Scientist: The target is a globin domain-containing protein from Tenebrionidae.

Target sequence: MGVLYSTYYYYTTRTDDPDPTTTLTSREVYLVQSSWAPMKRDLTANGVKLLLFLFEKFPEEQQHFPFRDIPFEELGASKKFHAHCSNVMYSVDSIIDSLGDAELLVNILQKIGRNHHRNYVKPISFWHVKETMLELFSTYMSQETIAAWDKSLQVAFGVVGAELDKKH

Starting minibinder sequence: MLTQEEKVKKFLKLAQKKNPDYVKALKADDDDGDLEDFLSEEMMRSFLDIFGIEDDNFDDFIASLD

Colleague: All structures here are computed models of the binder with its target, so every outcome is a prediction rather than a measurement.

Scientist: What does N19F do, in a loop of the binder?

Colleague: Computed binding goes down sharply from the starting design, our reference. Binder Asn19 hydrogen-bonds to target Ser86 and Asn87 and rests against Tyr90. A phenyl ring cannot make those bonds, which may be why the mutant has no reliable modeled pose.

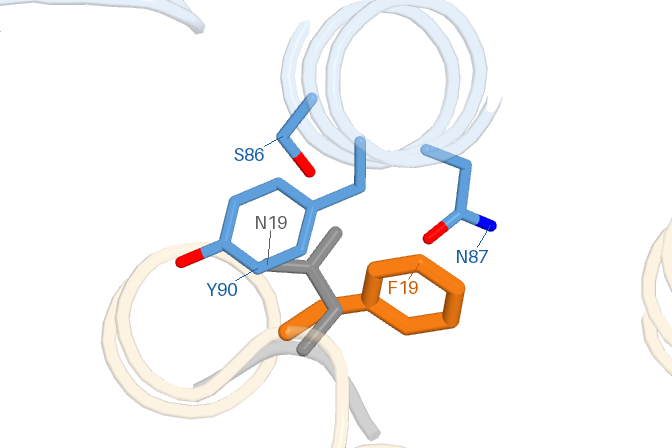
N19F overlaid on the reference pose, with the old side chain gray, the new one orange, and target Ser86, Asn87 and Tyr90 blue. Throughout, dashed lines are the polar contacts of just the one model drawn; the description keeps to bonds found in a majority of the models.

Scientist: And D49Y, in the binder's third helix?

Colleague: It is predicted to weaken binding. Asp49 forms a salt bridge with target Arg118, hydrogen-bonds to Asn119 and lies against Asn115. The mutant's placement is uncertain, but a bulky, neutral tyrosine probably serves this polar patch less well than a compact carboxylate.

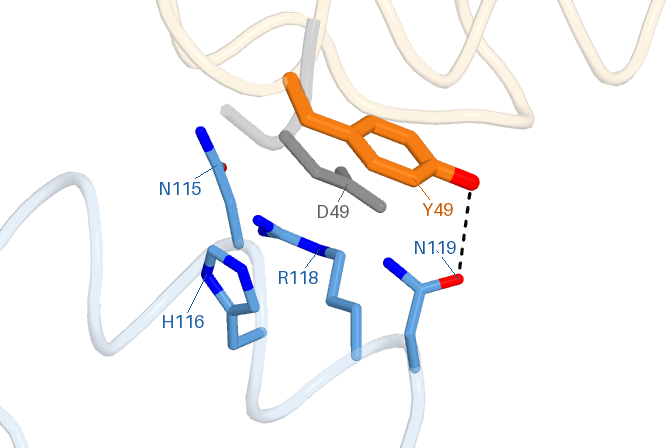
D49Y with target Asn115, His116, Arg118 and Asn119.

Scientist: How does Y22L fare, in the second helix?

Colleague: Predicted binding is greatly reduced. Binder Tyr22 sits against target Ala83 and Asn87, with a backbone hydrogen bond to Ser86. Leucine may be unable to cover the surface that the ring does, though there is no dependable pose to show it.

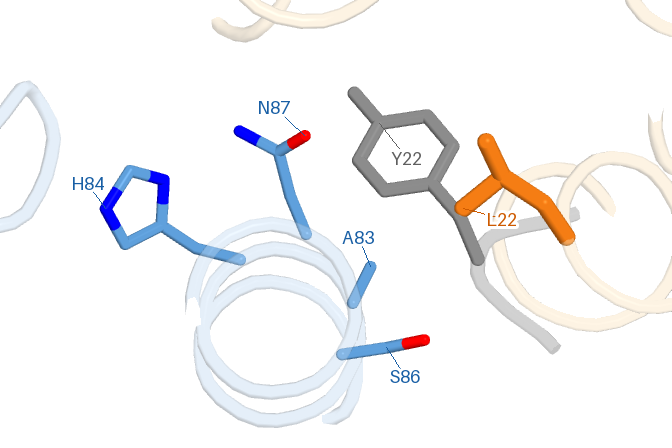
Y22L with target Ala83, His84, Ser86 and Asn87.

Scientist: What about A28K/E42L?

Colleague: The pair is computed to be highly unfavorable, and the binder's position becomes unclear. Its loop residue Ala28 only grazes target Lys79, while Glu42 in helix 3 contacts target Pro66 and pairs with Arg68. Losing that salt bridge could hurt, as could adding positive charge near Lys79.

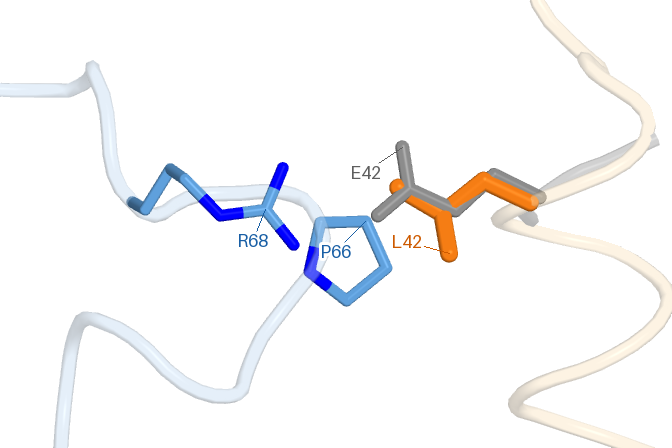
E42L overlaid on the reference pose, with target Pro66 and Arg68.

Scientist: What happens with the loop mutation F38L?

Colleague: Computed binding goes up, and this mutant becomes the reference. Binder Leu38 leans on target Lys80, just as phenylalanine does, so the contacts do not explain the gain. Perhaps the smaller side chain fits the lysine's hydrocarbon stem more comfortably.

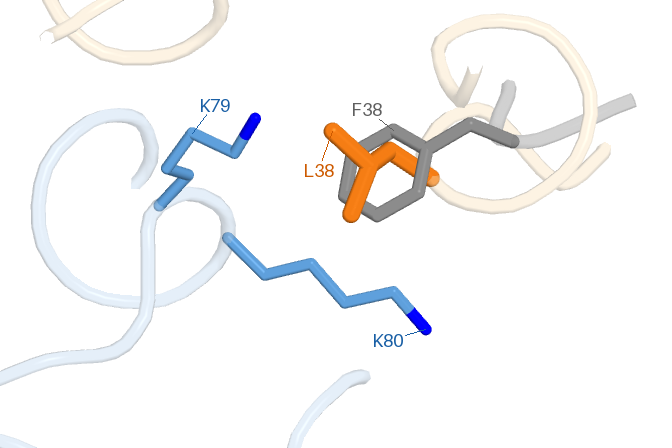
F38L with target Lys79 and Lys80.

Scientist: With Leu38 in place, what does N19T do?

Colleague: It is predicted to weaken binding severely, leaving no trustworthy pose. Threonine is polar, but it is shorter than asparagine and branches near the backbone. The hydrogen bonds to target Ser86 and Asn87 seem to depend on reach and geometry as well as polarity.

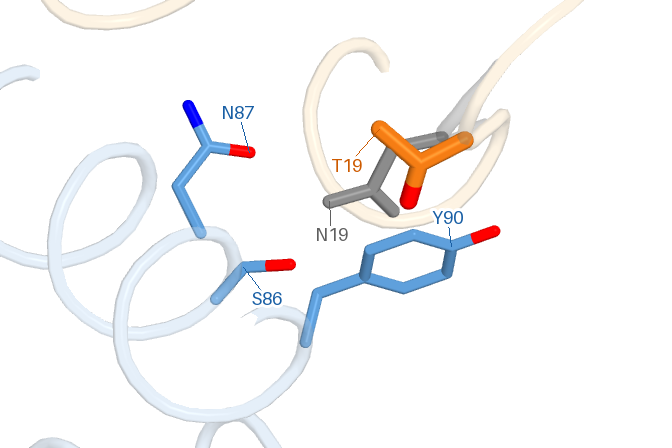
N19T overlaid on the reference pose, with target Ser86, Asn87 and Tyr90.

Scientist: And G33E, in a binder loop?

Colleague: Predicted binding is improved, so Glu33 joins Leu38 in the reference. Neither glycine nor glutamate keeps a consistent contact with the target in this comparison. A less flexible loop or longer-range charge attraction might contribute, but that is conjecture.

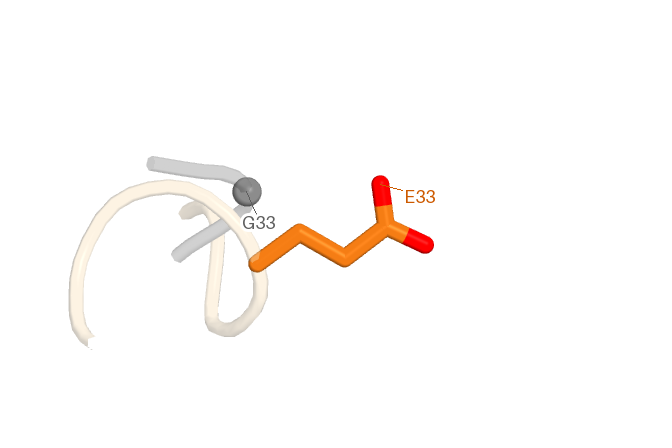
G33E, with no target residue near enough to draw.

Scientist: How about P20K/D29E?

Colleague: Computed binding drops steeply, and the mutant cannot be placed with confidence. Binder Pro20, in helix 2, has no lasting target contact in the reference, and loop residue Asp29 only brushes target Lys79. Those contacts explain little. Either mutation might disturb the binder's own shape.

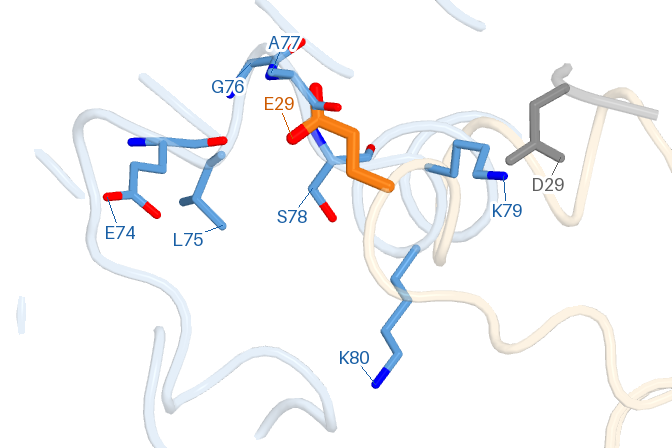
D29E overlaid on the reference pose, with target residues Glu74 through Lys80.

Scientist: What comes of A28S/R45M?

Colleague: Predicted binding is essentially unchanged, and the reference stays. Binder Ser28 skims target Lys79 as alanine does. In helix 3, Arg45 sits near the similarly charged target Arg118, whereas Met45 makes no persistent contact. Removing that apparent repulsion brings no net benefit in this pair.

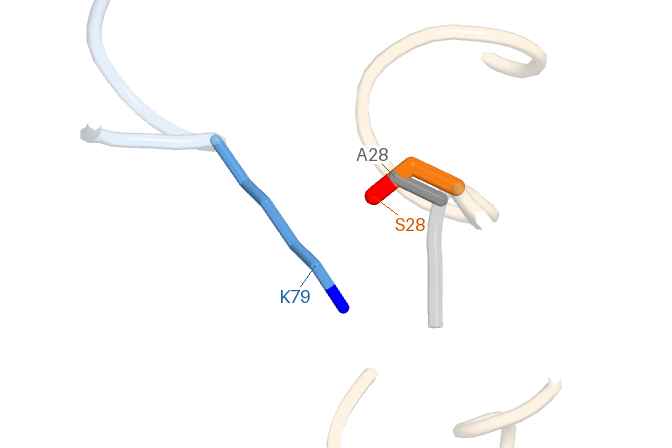
A28S with target Lys79.

Scientist: And R45L/F47L, both in helix 3?

Colleague: Together they are computed to be very unfavorable, with no well-defined pose. R45L removes the positive charge near target Arg118, and F47L removes a ring lying against target Asn87. The lost packing is a plausible cause, but this mutant alone cannot assign blame.

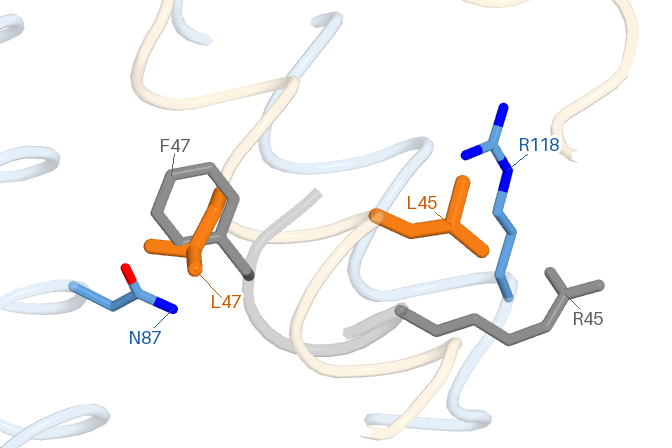
R45L/F47L with target Asn87 and Arg118.

Scientist: What does A28R do by itself?

Colleague: Computed binding holds about level, so Ala28 stays. Where alanine scarcely reaches target Lys79, Arg28 makes a backbone hydrogen bond to it and both touches and hydrogen-bonds to target His82. The cost of ordering and desolvating a long, charged side chain may cancel those gains.

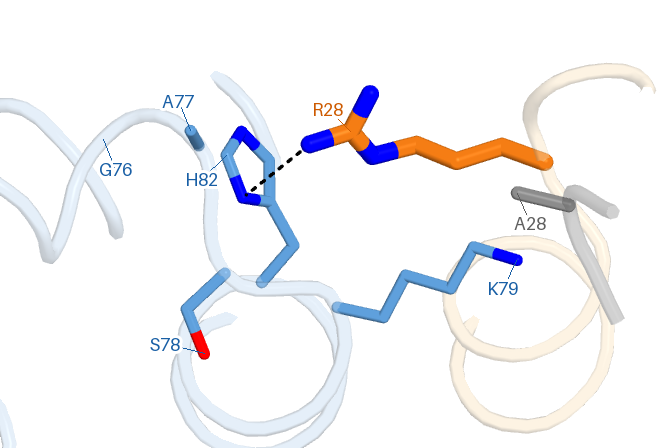
A28R with target Gly76, Ala77, Ser78, Lys79 and His82.

Scientist: How does N19L compare with the reference?

Colleague: Predicted binding is reduced. Binder Leu19 still meets target Tyr90 but loses the hydrogen bonds to Ser86 and Asn87, and the binder shifts. Its Tyr22 leaves target Ala83, gaining contact with Tyr90 and a hydrogen bond to Asn87. Binder Met43 reaches Ala83, while binder Ala25 parts from target His82 and Ala83. The new arrangement apparently does not repay what is lost.

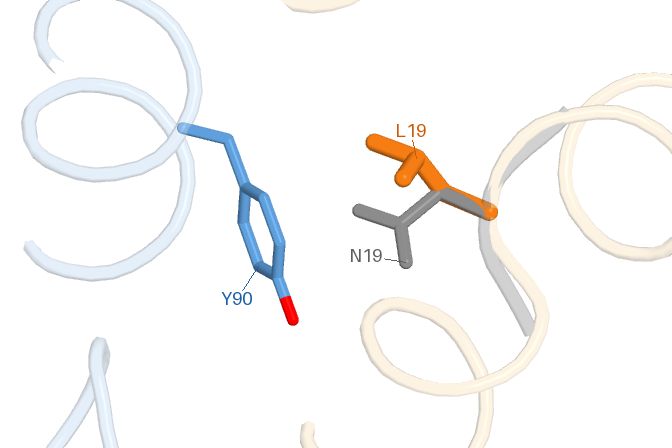
N19L with target Tyr90, the reference binder overlaid on the mutant's pose.

Scientist: What about F47L alone?

Colleague: Computed binding falls a long way, and no reliable pose emerges. This mutation could therefore account for the R45L/F47L result by itself. The flat face of binder Phe47 probably fits against target Asn87 in a way that branched leucine cannot.

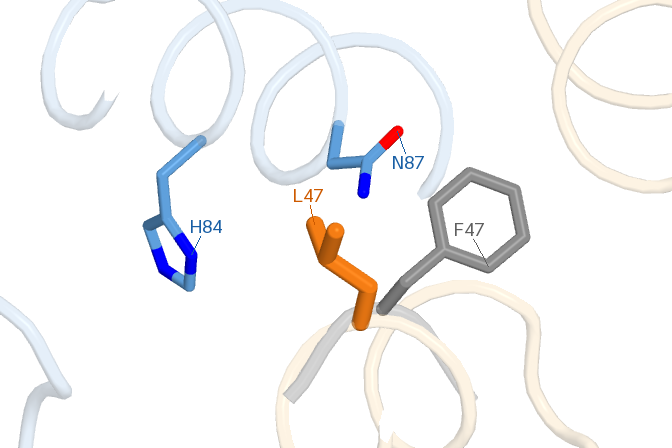
F47L overlaid on the reference pose, with target His84 and Asn87.

Scientist: And L38W?

Colleague: It is computed to be unfavorable, although tryptophan contacts target Lys79 and Lys80 just as binder Leu38 does. With leucine ranking above both phenylalanine and tryptophan, this site seems to prefer a moderate aliphatic side chain to an aromatic one.

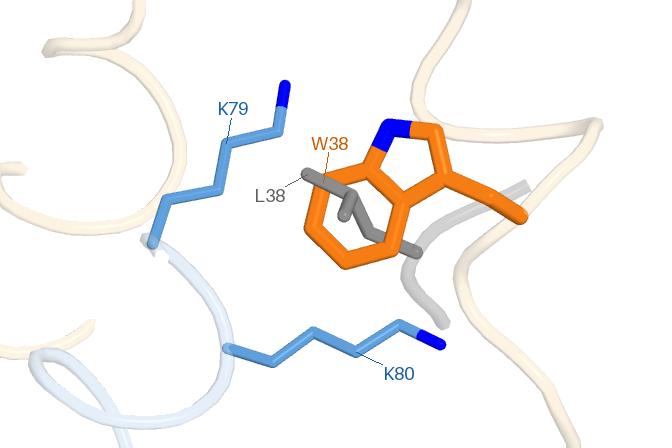
L38W with target Lys79 and Lys80.

Scientist: What is the effect of Y22Q?

Colleague: It is predicted to weaken binding greatly, and the pose is unresolved. Glutamine offers hydrogen bonding but lacks the ring that covers target Ala83 and Asn87. Since leucine also fares badly, the broad aromatic shape of binder Tyr22 is likely what matters.

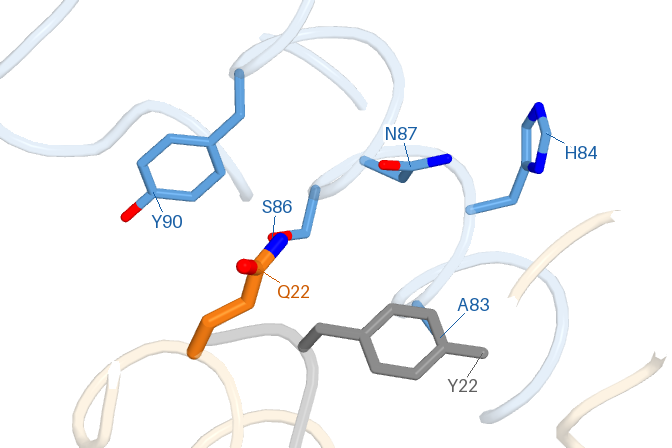
Y22Q with target Ala83, His84, Ser86, Asn87 and Tyr90.

Scientist: How does A25M/L48Q turn out?

Colleague: Predicted binding is much reduced. In binder helix 2, Met25 keeps alanine's contacts with target His82 and Ala83 and adds Thr44. In helix 3, Gln48 makes a backbone hydrogen bond to target Asn115, which Leu48 hardly reaches in the reference. These added contacts do not explain the loss. Crowding by methionine or poorer internal packing without leucine are possibilities.

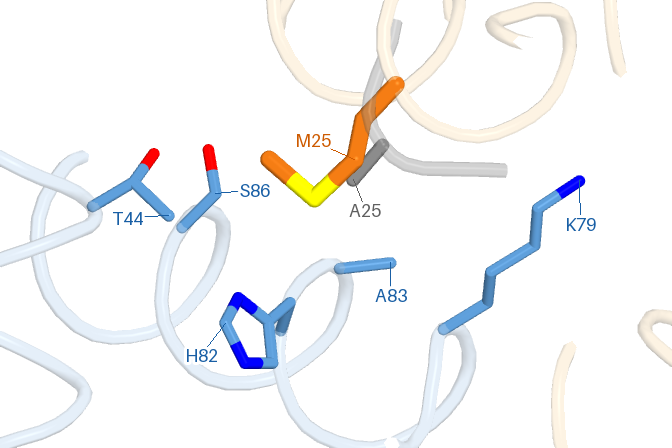
A25M with target Thr44, Lys79, His82, Ala83 and Ser86.

Scientist: What about F51Q/D55Y?

Colleague: Computed binding goes up sharply, making this the reference. In binder helix 3, Phe51 rests on target Asn87 and Tyr90, whereas Gln51 hydrogen-bonds to Asn87's backbone and side chain. In the following loop, Tyr55 trades aspartate's salt bridge with target Arg118 for packing and hydrogen bonds with that residue.

Elsewhere, binder Glu54 gains contact with target Lys111, while hydrogen bonds from binder Asn19 to target Asn87 and binder Ser46 to target His84 disappear. Better polar matching at Asn87 and a ring against Arg118 may both help, but neither mutation is assessed alone.

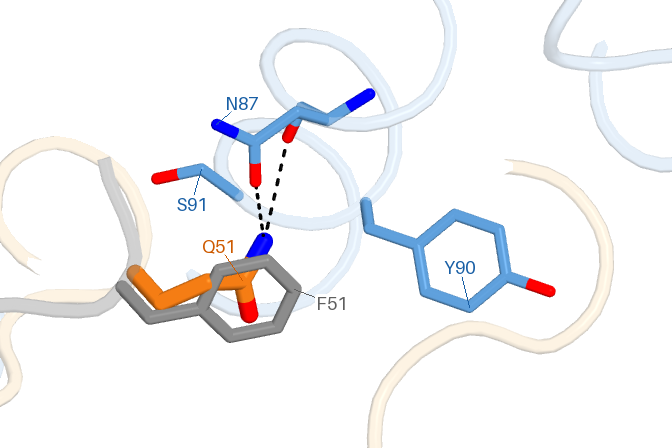
F51Q with target Asn87, Tyr90 and Ser91.

Scientist: And N19G/L38S?

Colleague: That pair is computed to be strongly unfavorable, with no convincing pose, so the reference stands. Glycine removes the side chain that now hydrogen-bonds to target Ser86 and Tyr90, and serine lacks leucine's nonpolar surface for target Lys79 and Lys80. Either loss could matter.

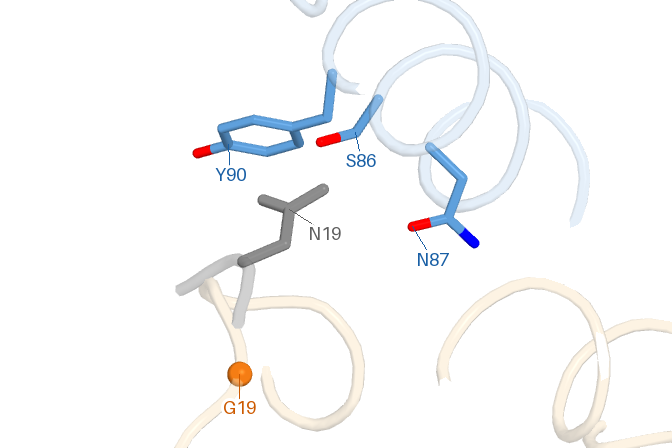
N19G with target Ser86, Asn87 and Tyr90.

Scientist: Which design ranks best overall?

Colleague: The one carrying G33E/F38L/F51Q/D55Y, whose predicted binding is greatly improved over the start.

Its sequence: MLTQEEKVKKFLKLAQKKNPDYVKALKADDDDEDLEDLLSEEMMRSFLDIQGIEYDNFDDFIASLD

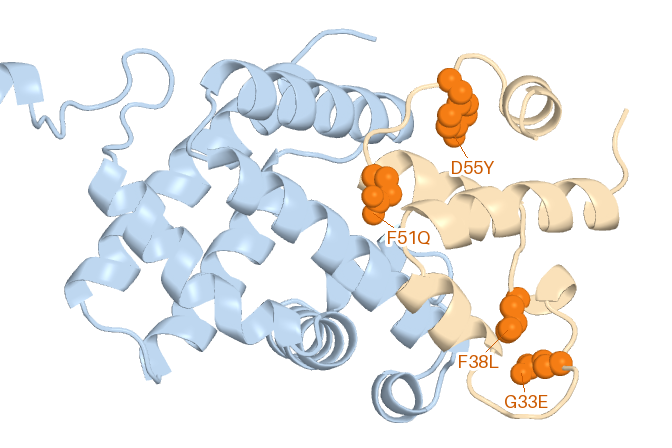
The final complex, with the target pale blue, the binder pale orange and the G33E/F38L/F51Q/D55Y side chains as orange spheres.

Scientist: So what does this target want from a binder?

Colleague: Around target Ala83, Ser86, Asn87 and Tyr90, the predictions favor well-placed amides and aromatic rings. That means asparagine at binder position 19, tyrosine at 22 and phenylalanine at 47, where every replacement tried lowers computed binding. They also favor binder Gln51 at target Asn87 together with binder Tyr55 at target Arg118. Against target Lys79 and Lys80, leucine is the preferred choice at binder position 38.

Acidic side chains suit the surrounding positive charges. In the final model, binder Asp49 pairs with target Arg118, Glu42 with Arg68, and Glu54 with Arg114. Binder Asp29, Asp31 and Glu33 pair with target Lys79 there, a possible clue to the G33E result. Of these, only Asp49 and Glu33 are supported by single mutations.

The predictions argue against replacing binder Asn19, removing the rings at 22 or 47, putting an aromatic residue at 38, or exchanging Asp49 for tyrosine. Nor do they favor longer side chains merely for their extra contacts: A28R gains contacts and leaves predicted binding about where it was.